Minibinder design against an SMI1/KNR4 family protein

The target was an SMI1/KNR4 family protein from Actinomycetes.

Target sequence: MTVDVANTAITLLRRVGVTLHDGLHQDELRAVQRRFGFEFSPDHAALLASAVPVGDGWPDWRHDTCEELSTRLTWPVEGAVLDVLHDDFWPVSWGPRPVDDRLAERRAREHLERWPKLIPLYSHRYMPAAPACGGDPVLSVHRTDVIHYGVDLVDYLHREFHRSATPHEHTRSHRWVAHWSDLASGAENDEL

Starting binder sequence: MSELEKEIIELAEKYGIKLPVVSLKRKFKKWLISKGIYNQIDYFYDKEEMKKLFIEFLKELKKP

Predicted starting complex, target first:
């Protein structure tokens, strides 16, 4: 399952000329996960264990600085906070929005910290962190504008780099990533 | 504010609609889904087609 995913992903990436470095060793993978406080989903980990894509848009988990990786990791939460402050984003499940913007921001960050963590894959495309199953979707994230970019990693790579759906399109809808998938489906504040 | 977000606001104002950009984007996304258009992962329609759809959405949003 995950081995087939990694082999397919590498084949697609090589075909379009993405530079691939050696995959992360188990101790390297664990170090990244410990440093940033997350675990990669199975498909994402399988890819990175087999090869590390590098170049423009790709996070280099071996050579990028902690600051560069942290900037990518915080992008979804920082974007949502911008919408809290500037674009009337406030899920009803968060209770009443504080009038004071500093307090509103603090409360929003407390809530967003409990949302599934999104891990950068390429550019502004993200996969959920563990706990996750194989076959998790890829999401495009800009502020609270979220889009399902692929039903899984392989589907995403076909769409992003080859502009086609997979030959055997999964008959299932996307696996649901709590909150982020609601935004991707157009959820308003009163639906969140 | 991006150029796309400026265009969204300008079009909405032309139709007498005063909603935040984020709300307009979410309502438009829901409208596309209801029409069976956005349920495709491949959401990259050309810009002119998307503009026509957005105008149609705004006309429907304005109706009582």
């Amino acid at each position: 399952m995950t081995v087939d995913v990694a082999n397919t992903a590498i084949t697609l990436l090589r075909r379009v000329g993405v530079t691939l470095h050696d995959g992360l060793h188990q101790d390297e993978l664990r170090a990244v996960q410990r440093r940033f406080g997350f675990e990669f989903s199975p498909d994402h980990a399988a890819l990175l264990a087999s090869a590390v894509p590098v170049g423009d848009g790709w996070p280099d988990w071996r050579h990028d600085t902690c600051e560069e990786l942290s900037t990518r990791l915080t992008w979804p939460v920082e974007g949502a906070v911008l919408d809290v402050l500037h674009d009337d984003f406030w899920p009803v499940s968060w209770g009443p929005r504080p009038v004071d913007d500093r307090l509103a921001e603090r409360r929003a960050r407390e809530h967003l910290e409990r949302w599934p963590k999104l891990i950068p894959l390429y550019s502004h495309r993200y996969m959920p962190a563990a706990p996750a199953c194989g076959g998790d979707p890829v999401l495009s994230v800009h502020r609270t504008d979220v889009i399902h970019y692929g039903v899984d990693l392989v589907d995403y790579l076909h769409r992003e780099f080859h502009r086609s759906a997979t030959p055997h399109e999964h008959t299932r809808s996307h696996r649901w990533v709590a909150h982020w998938s609601d935004l991707a489906s157009g959820a308003e504040n009163d639906e969140l | 504010m991006s150029e796309l977000e400026k265009e969204i606001i300008e079009l909405a104002e032309k139709y007498g609609i005063k909603l935040p950009v984020v709300s307009l984007k979410r309502k438009f996304k829901k409208w596309l889904i209801s029409k069976g258009i956005y349920n495709q992962i491949d959401y990259f329609y050309d810009k002119e087609e998307m503009k026509k759809l957005f105008i149609e959405f705004l006309k429907e949003l304005k109706k009582p």

All structures and binding outcomes here were predicted from models of the binder with its target, and none was measured.

Round 1. The mutation V22E replaced a valine in the binder's second helix that rested against target D87. The sequence containing V22E was predicted to bind more loosely, and the starting design remained the running best. The variant could not be placed reliably on the target. A negative charge beside the aspartate probably caused repulsion.

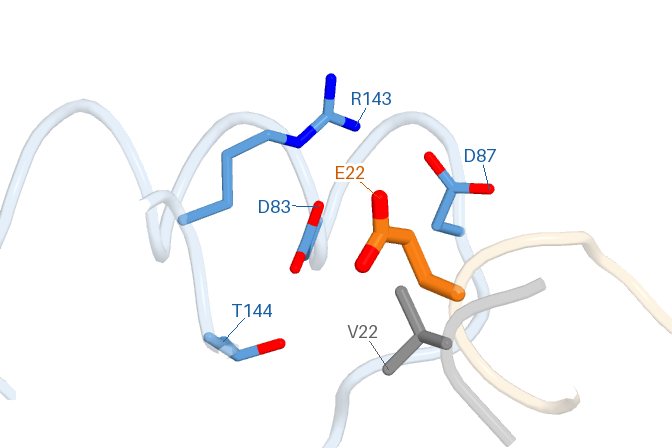
V22E, with the old side chain in gray, the new one in orange, and target D83, D87, R143 and T144 in blue. Throughout, dashed lines are the polar contacts of just the one model drawn; the text counts only contacts that most of the models share.

Round 2. Y43F removed the hydroxyl from a binder loop tyrosine that lay against target I147 and Y149 and hydrogen-bonded to the latter. The short version for Y43F: likely no change in predicted binding, so it was not kept. The phenylalanine contacted target Y149 and R159, suggesting that the hydrogen bond was dispensable or that the new packing offset its loss.

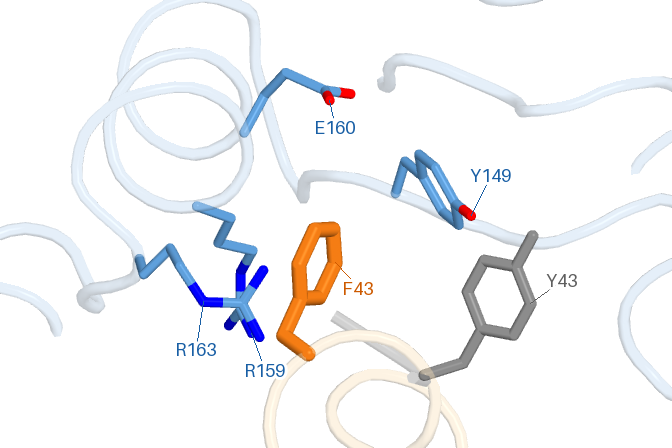
Y43F near target Y149, R159, E160 and R163, with the old binder laid onto the new pose.

Round 3. F44D put an acid in place of a binder loop phenylalanine that had no lasting target contact. The predicted outcome of F44D was an equally stable complex, and the running best stood. The aspartate only grazed target R159, so this position probably contributed little with either side chain.

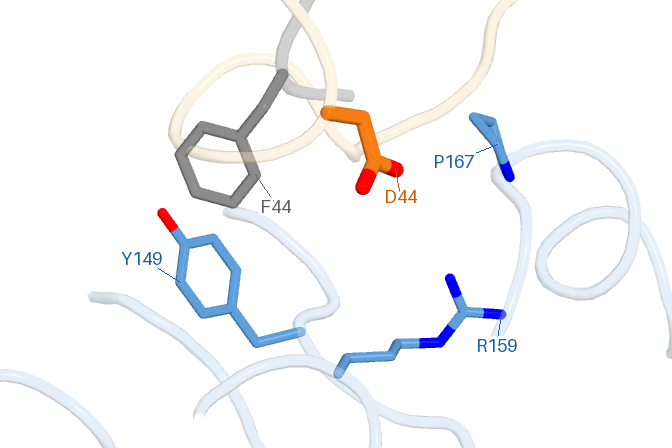
F44D with target Y149, R159 and P167.

Round 4. K27R and D42S were made together. Binder K27, in the second helix, formed a salt bridge with target E188, while the binder's loop residue D42 brushed target R159. The K27R/D42S form was predicted to grip the target less tightly and was dropped. No dependable binding arrangement emerged. Arginine preserved the charge but may have fitted the salt bridge poorly, although its effect could not be separated from that of D42S.

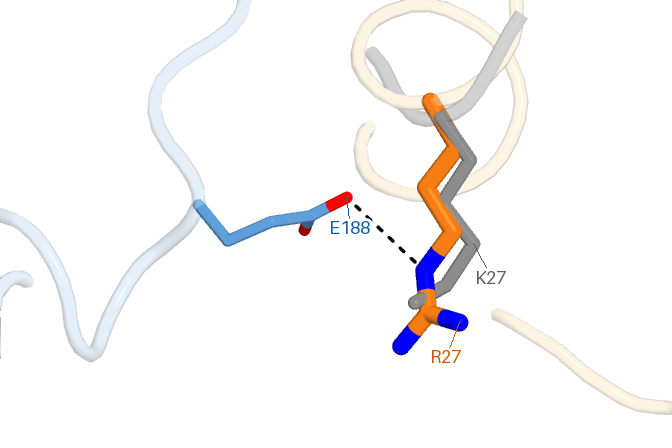
K27R with target E188.

Round 5. Y38F altered a binder loop tyrosine in faint contact with target I147 and A184. Bearing Y38F, the binder was expected to bind with unchanged strength, and the tyrosine stayed. The phenylalanine still skimmed target A184, so the hydroxyl apparently added little.

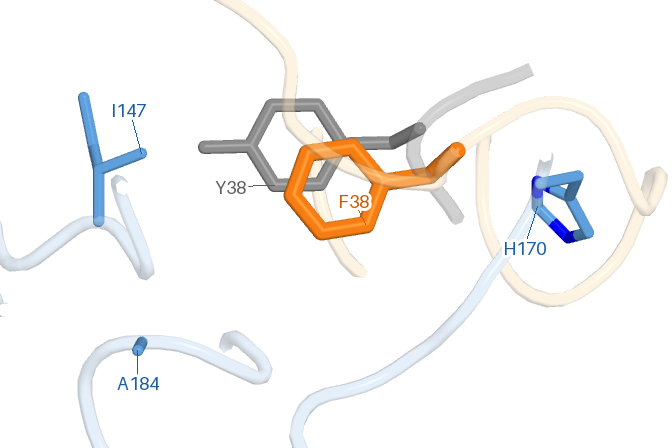
Y38F with target I147, H170 and A184.

Round 6. R26E and K29F replaced basic residues in the binder's second helix. R26 hydrogen-bonded to target T144 and the A187 backbone and lay against G186. Binder K29 formed a salt bridge with target D145, hydrogen-bonded to the V146 backbone and touched A184 and G186. The predicted effect on the binder's hold was a loosening, and neither mutation was kept. The variant's placement was uncertain. Removing hydrogen-bond donors and positive charge from a helix facing an acidic surface was a plausible cause, with each mutation's share unknown.

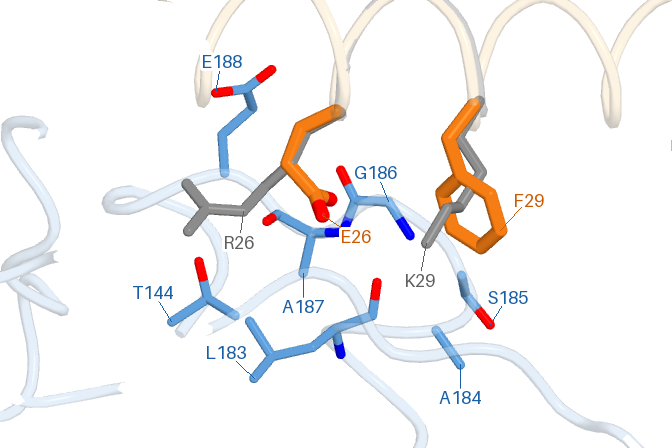
R26E and K29F laid onto the earlier design's pose, with target T144 and L183 through E188.

Round 7. R26T changed only the binder arginine that reached target T144, G186 and A187. The sequence containing R26T bound more loosely in the prediction and was set aside. The model gave no trustworthy contacts. Threonine, short and branched near the backbone, probably could not reach the arginine's hydrogen-bond partners, and it also tends to suit helices less well.

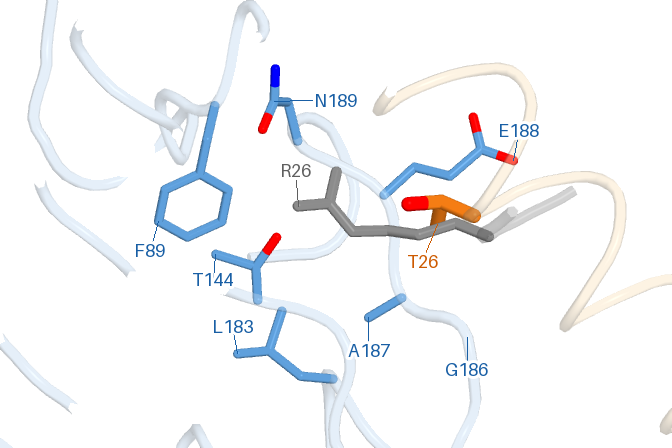
R26T with target F89, T144, L183 and G186 through N189.

Round 8. V22Y and R26Y put tyrosines where the binder's valine met target D87 and its arginine met target T144, G186 and A187. The short version for this pair: likely worse binding, as computed, so the starting design remained the running best. No clear docking geometry was found. Bulky rings may have crowded the interface, or losing the arginine's hydrogen bonds may have been enough. Neither tyrosine was tested alone.

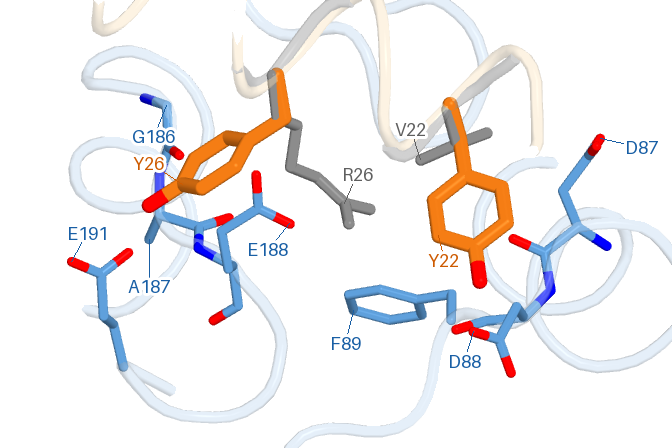
V22Y and R26Y laid onto the earlier design's pose, with target D87 through F89, G186 through E188, and E191.

Round 9. V22F enlarged the binder valine that touched target D87. The predicted outcome of V22F was a far more stable complex, and it became the running best. The binder shifted, and F22 nestled against target D88, F89, T144, E188 and N189, with a main-chain hydrogen bond to the D87 backbone. Binder S23 gained a hydrogen bond to target E188, and binder K25 a salt bridge with target D87. The ring probably filled space that valine could not. These gains apparently outweighed binder R26 losing its bond to target T144 and binder E5 approaching the similarly charged target D87.

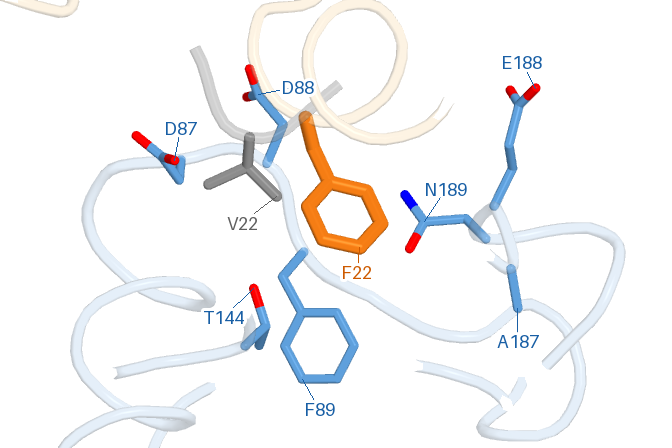
V22F with target D87 through F89, T144 and A187 through N189.

Round 10. P20F replaced a binder loop proline resting on target D88, and K25Y replaced the second-helix lysine paired with target D87. The P20F/K25Y form was predicted to grip far less tightly than the running best and was discarded. It could not be positioned with confidence. Loss of the salt bridge, loss of proline's rigidity just before the helix, or the added bulk could each have contributed.

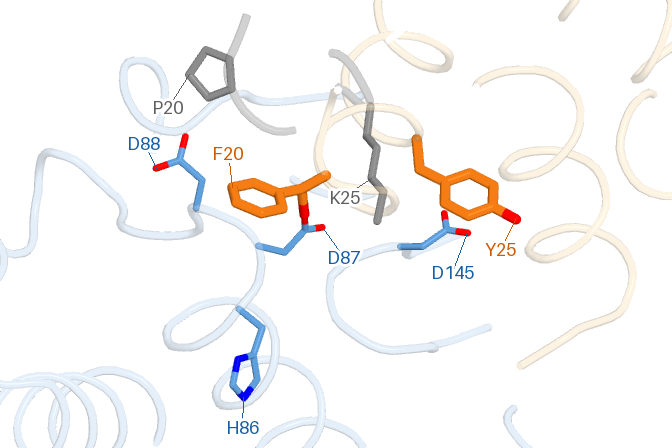
P20F and K25Y with target H86, D87, D88 and D145.

Round 11. Q40M and D42E changed binder loop residues with only glancing contacts, Q40 to target Y149 and R159, and D42 to target R125, S140 and I147. Bearing both mutations, the binder had unchanged predicted binding strength, and neither was carried forward. Neither new side chain kept a steady contact, suggesting that these positions mattered little in this pose.

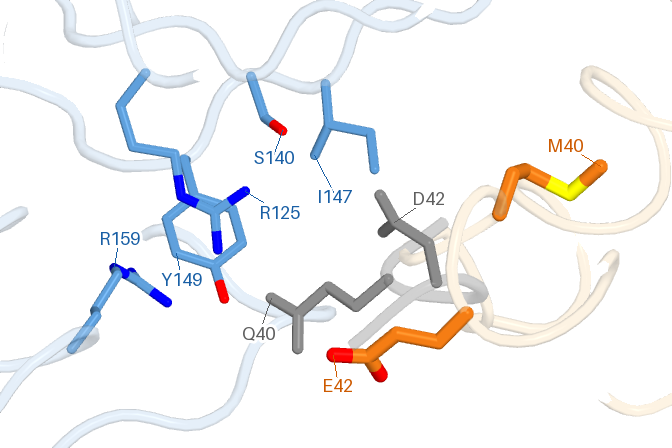
Q40M and D42E with target R125, S140, I147, Y149 and R159.

Round 12. R26Q replaced the binder arginine, which now hydrogen-bonded to the backbone of target T144 and L183 and lay along G186, A187 and E188. The change tightened the binder's predicted hold, and R26Q joined V22F in the running best. The glutamine hydrogen-bonded to the backbone of target L183 and A187 and stayed against G186 and A187. Binder F22 traded contact with target D88 for L183 and L192, and binder K25 gained a salt bridge with target D145. The site seemed to need hydrogen bonding with enough reach, which threonine had lacked in the earlier design, more than a positive charge.

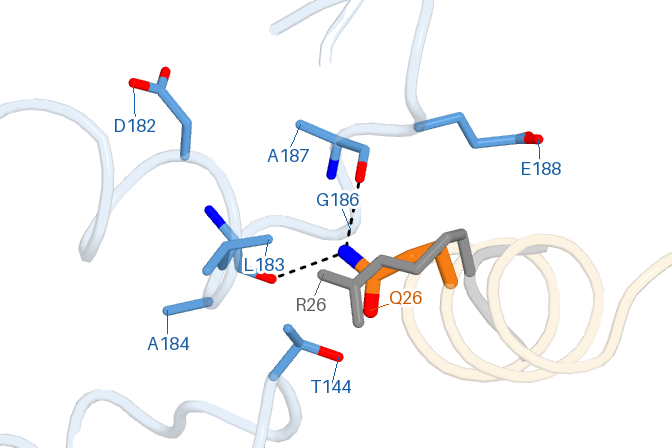
R26Q with target T144, D182 through A184 and G186 through E188.

Round 13. E5D and D42A were combined. E5, in the binder's first helix, formed a salt bridge with target R143 but sat near the acidic D83 and D87. Binder D42 now had a salt bridge to target R125 and a hydrogen bond to Y149. The sequence containing both was predicted to bind about as tightly and was not adopted. Binder D5 lacked the salt bridge and remained near target D87, while binder A42 had a backbone hydrogen bond to target Y149. Binder F22 lost contact with target L192, and binder Y38 its bond to the target A184 backbone. Reduced repulsion may have balanced these losses.

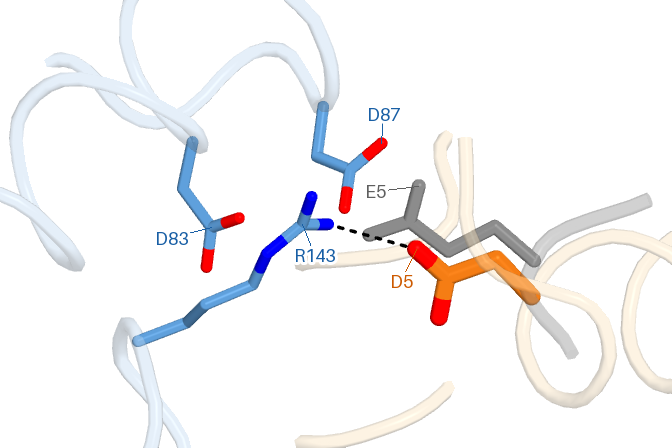
E5D with target D83, D87 and R143.

Round 14. N39T changed a binder loop asparagine that just reached target H148 and R159. The short version for N39T: likely better binding in the model, so it entered the running best. The threonine only brushed target D145 and I147, which did not explain the gain. Elsewhere, binder K29 regained its salt bridge with target D145, and binder I33 and Y38 met target H170 and H148, respectively. Binder E5 moved away from target D83, while binder K25 and D42 lost their respective bonds to target D145 and Y149. The benefit may have come indirectly from a rearranged loop.

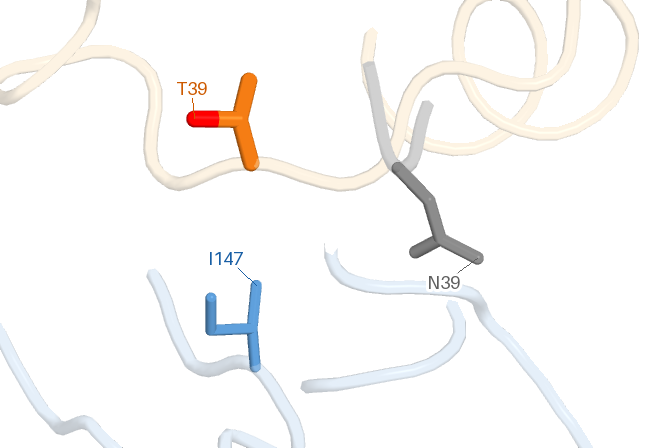
N39T near target I147, with the old binder laid onto the new pose.

Round 15. D42A was tried alone, with the binder aspartate now touching and hydrogen-bonding to target H142. The computed outcome of D42A was a complex of unchanged stability, and the aspartate stayed. Alanine still touched target H142, so the hydrogen bond seemed dispensable. New binder contacts with target A184 and H124 may also have offset those lost with R143, D87 and H170.

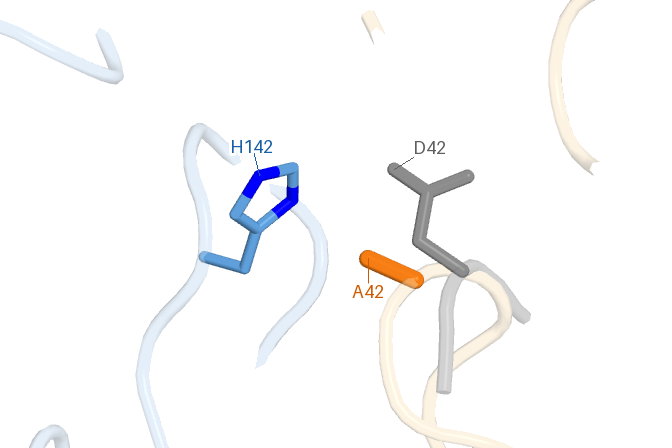
D42A with target H142.

Round 16. S2T and K29R were made together. S2, near the binder's N-terminus, had no stable target contact, while binder K29 paired with target D145, hydrogen-bonded to the V146 backbone and touched G186. The S2T/K29R form was predicted to grip more tightly and became the running best. Binder T2 merely grazed target R143, whereas binder R29 kept the salt bridge and lay against target I147 and G186. Binder Q40 and Y43 gained contacts with target H124, while binder I33 lost target H170 and binder Y38 lost contacts with target I147 and H148. Arginine's broader end may have improved packing, but neither mutation was isolated.

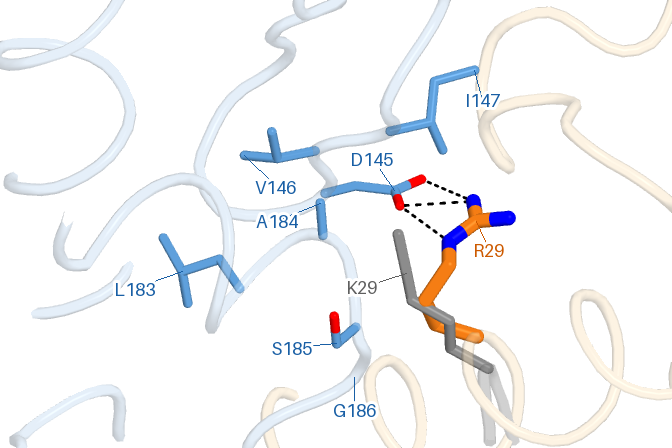
K29R with target D145 through I147 and L183 through G186.

Round 17. F22H replaced the binder phenylalanine surrounded by target D87, F89, T144, L183, E188, N189 and L192. Bearing F22H, the binder was predicted to bind about as strongly, and phenylalanine was retained. Histidine kept the backbone bond to target D87 and the contact with F89, and hydrogen-bonded to T144. Binder Y38 regained target I147, while binder Y43 lost its hydrogen bond to target H142. The smaller ring's polar bond may have compensated for its reduced packing.

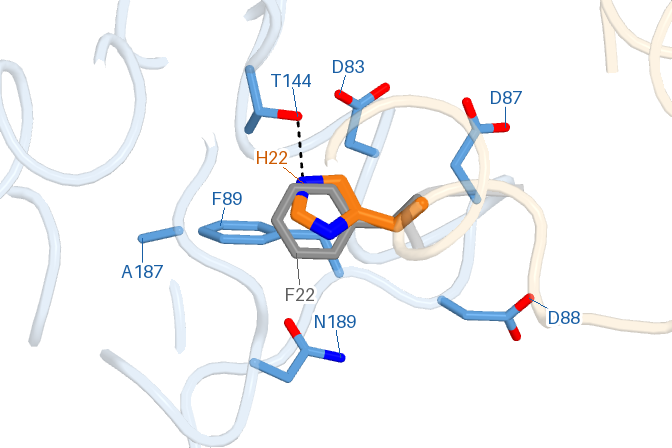
F22H with target D83, D87 through F89, T144, A187 and N189.

The best design overall carried S2T, V22F, R26Q, K29R and N39T. It was predicted to bind far better than the start, with a confidently modeled interface.

Final binder sequence: MTELEKEIIELAEKYGIKLPVFSLKQKFRKWLISKGIYTQIDYFYDKEEMKKLFIEFLKELKKP

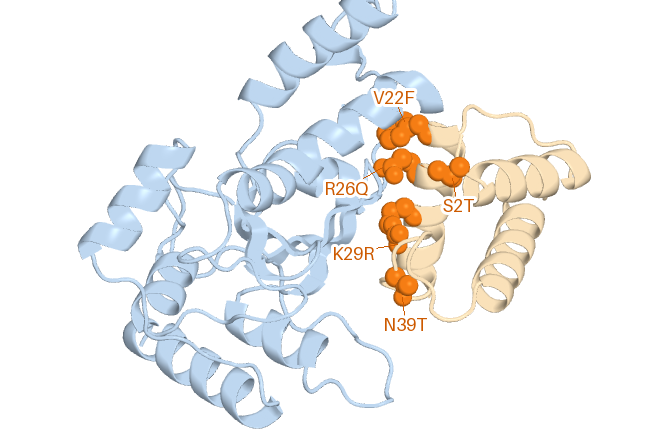
The final complex, with the target in pale blue, the binder in pale orange and side chains that differ from the start as orange spheres.

The predictions favored a binder anchored by its second helix. Binder position 22 did best with a ring against target F89 and T144: phenylalanine gave the large gain, and histidine roughly matched it. Binder position 26 favored glutamine, which reached the target backbone at L183 and A187. Positive side chains at binder positions 25, 27, 29 and 30 paired with target D87, E188, D145 and E191, respectively, although none was mutated alone and position 30 was never varied. Arginine at 29 was favored in combination with S2T.

In the binder's following loop, the predictions favored threonine at 39, perhaps for its effect on loop shape. Binder residues 40 to 43 finished against target H124, S140, H142, D145 and I147, but most mutations in this loop made little difference when tried. The predictions argued against an acid at binder position 22, a short branched residue at 26, and the K27R/D42S pair. They also disfavored every combination that replaced a polar contact at 25, 26 or 29 with a bulky aromatic, especially P20F/K25Y.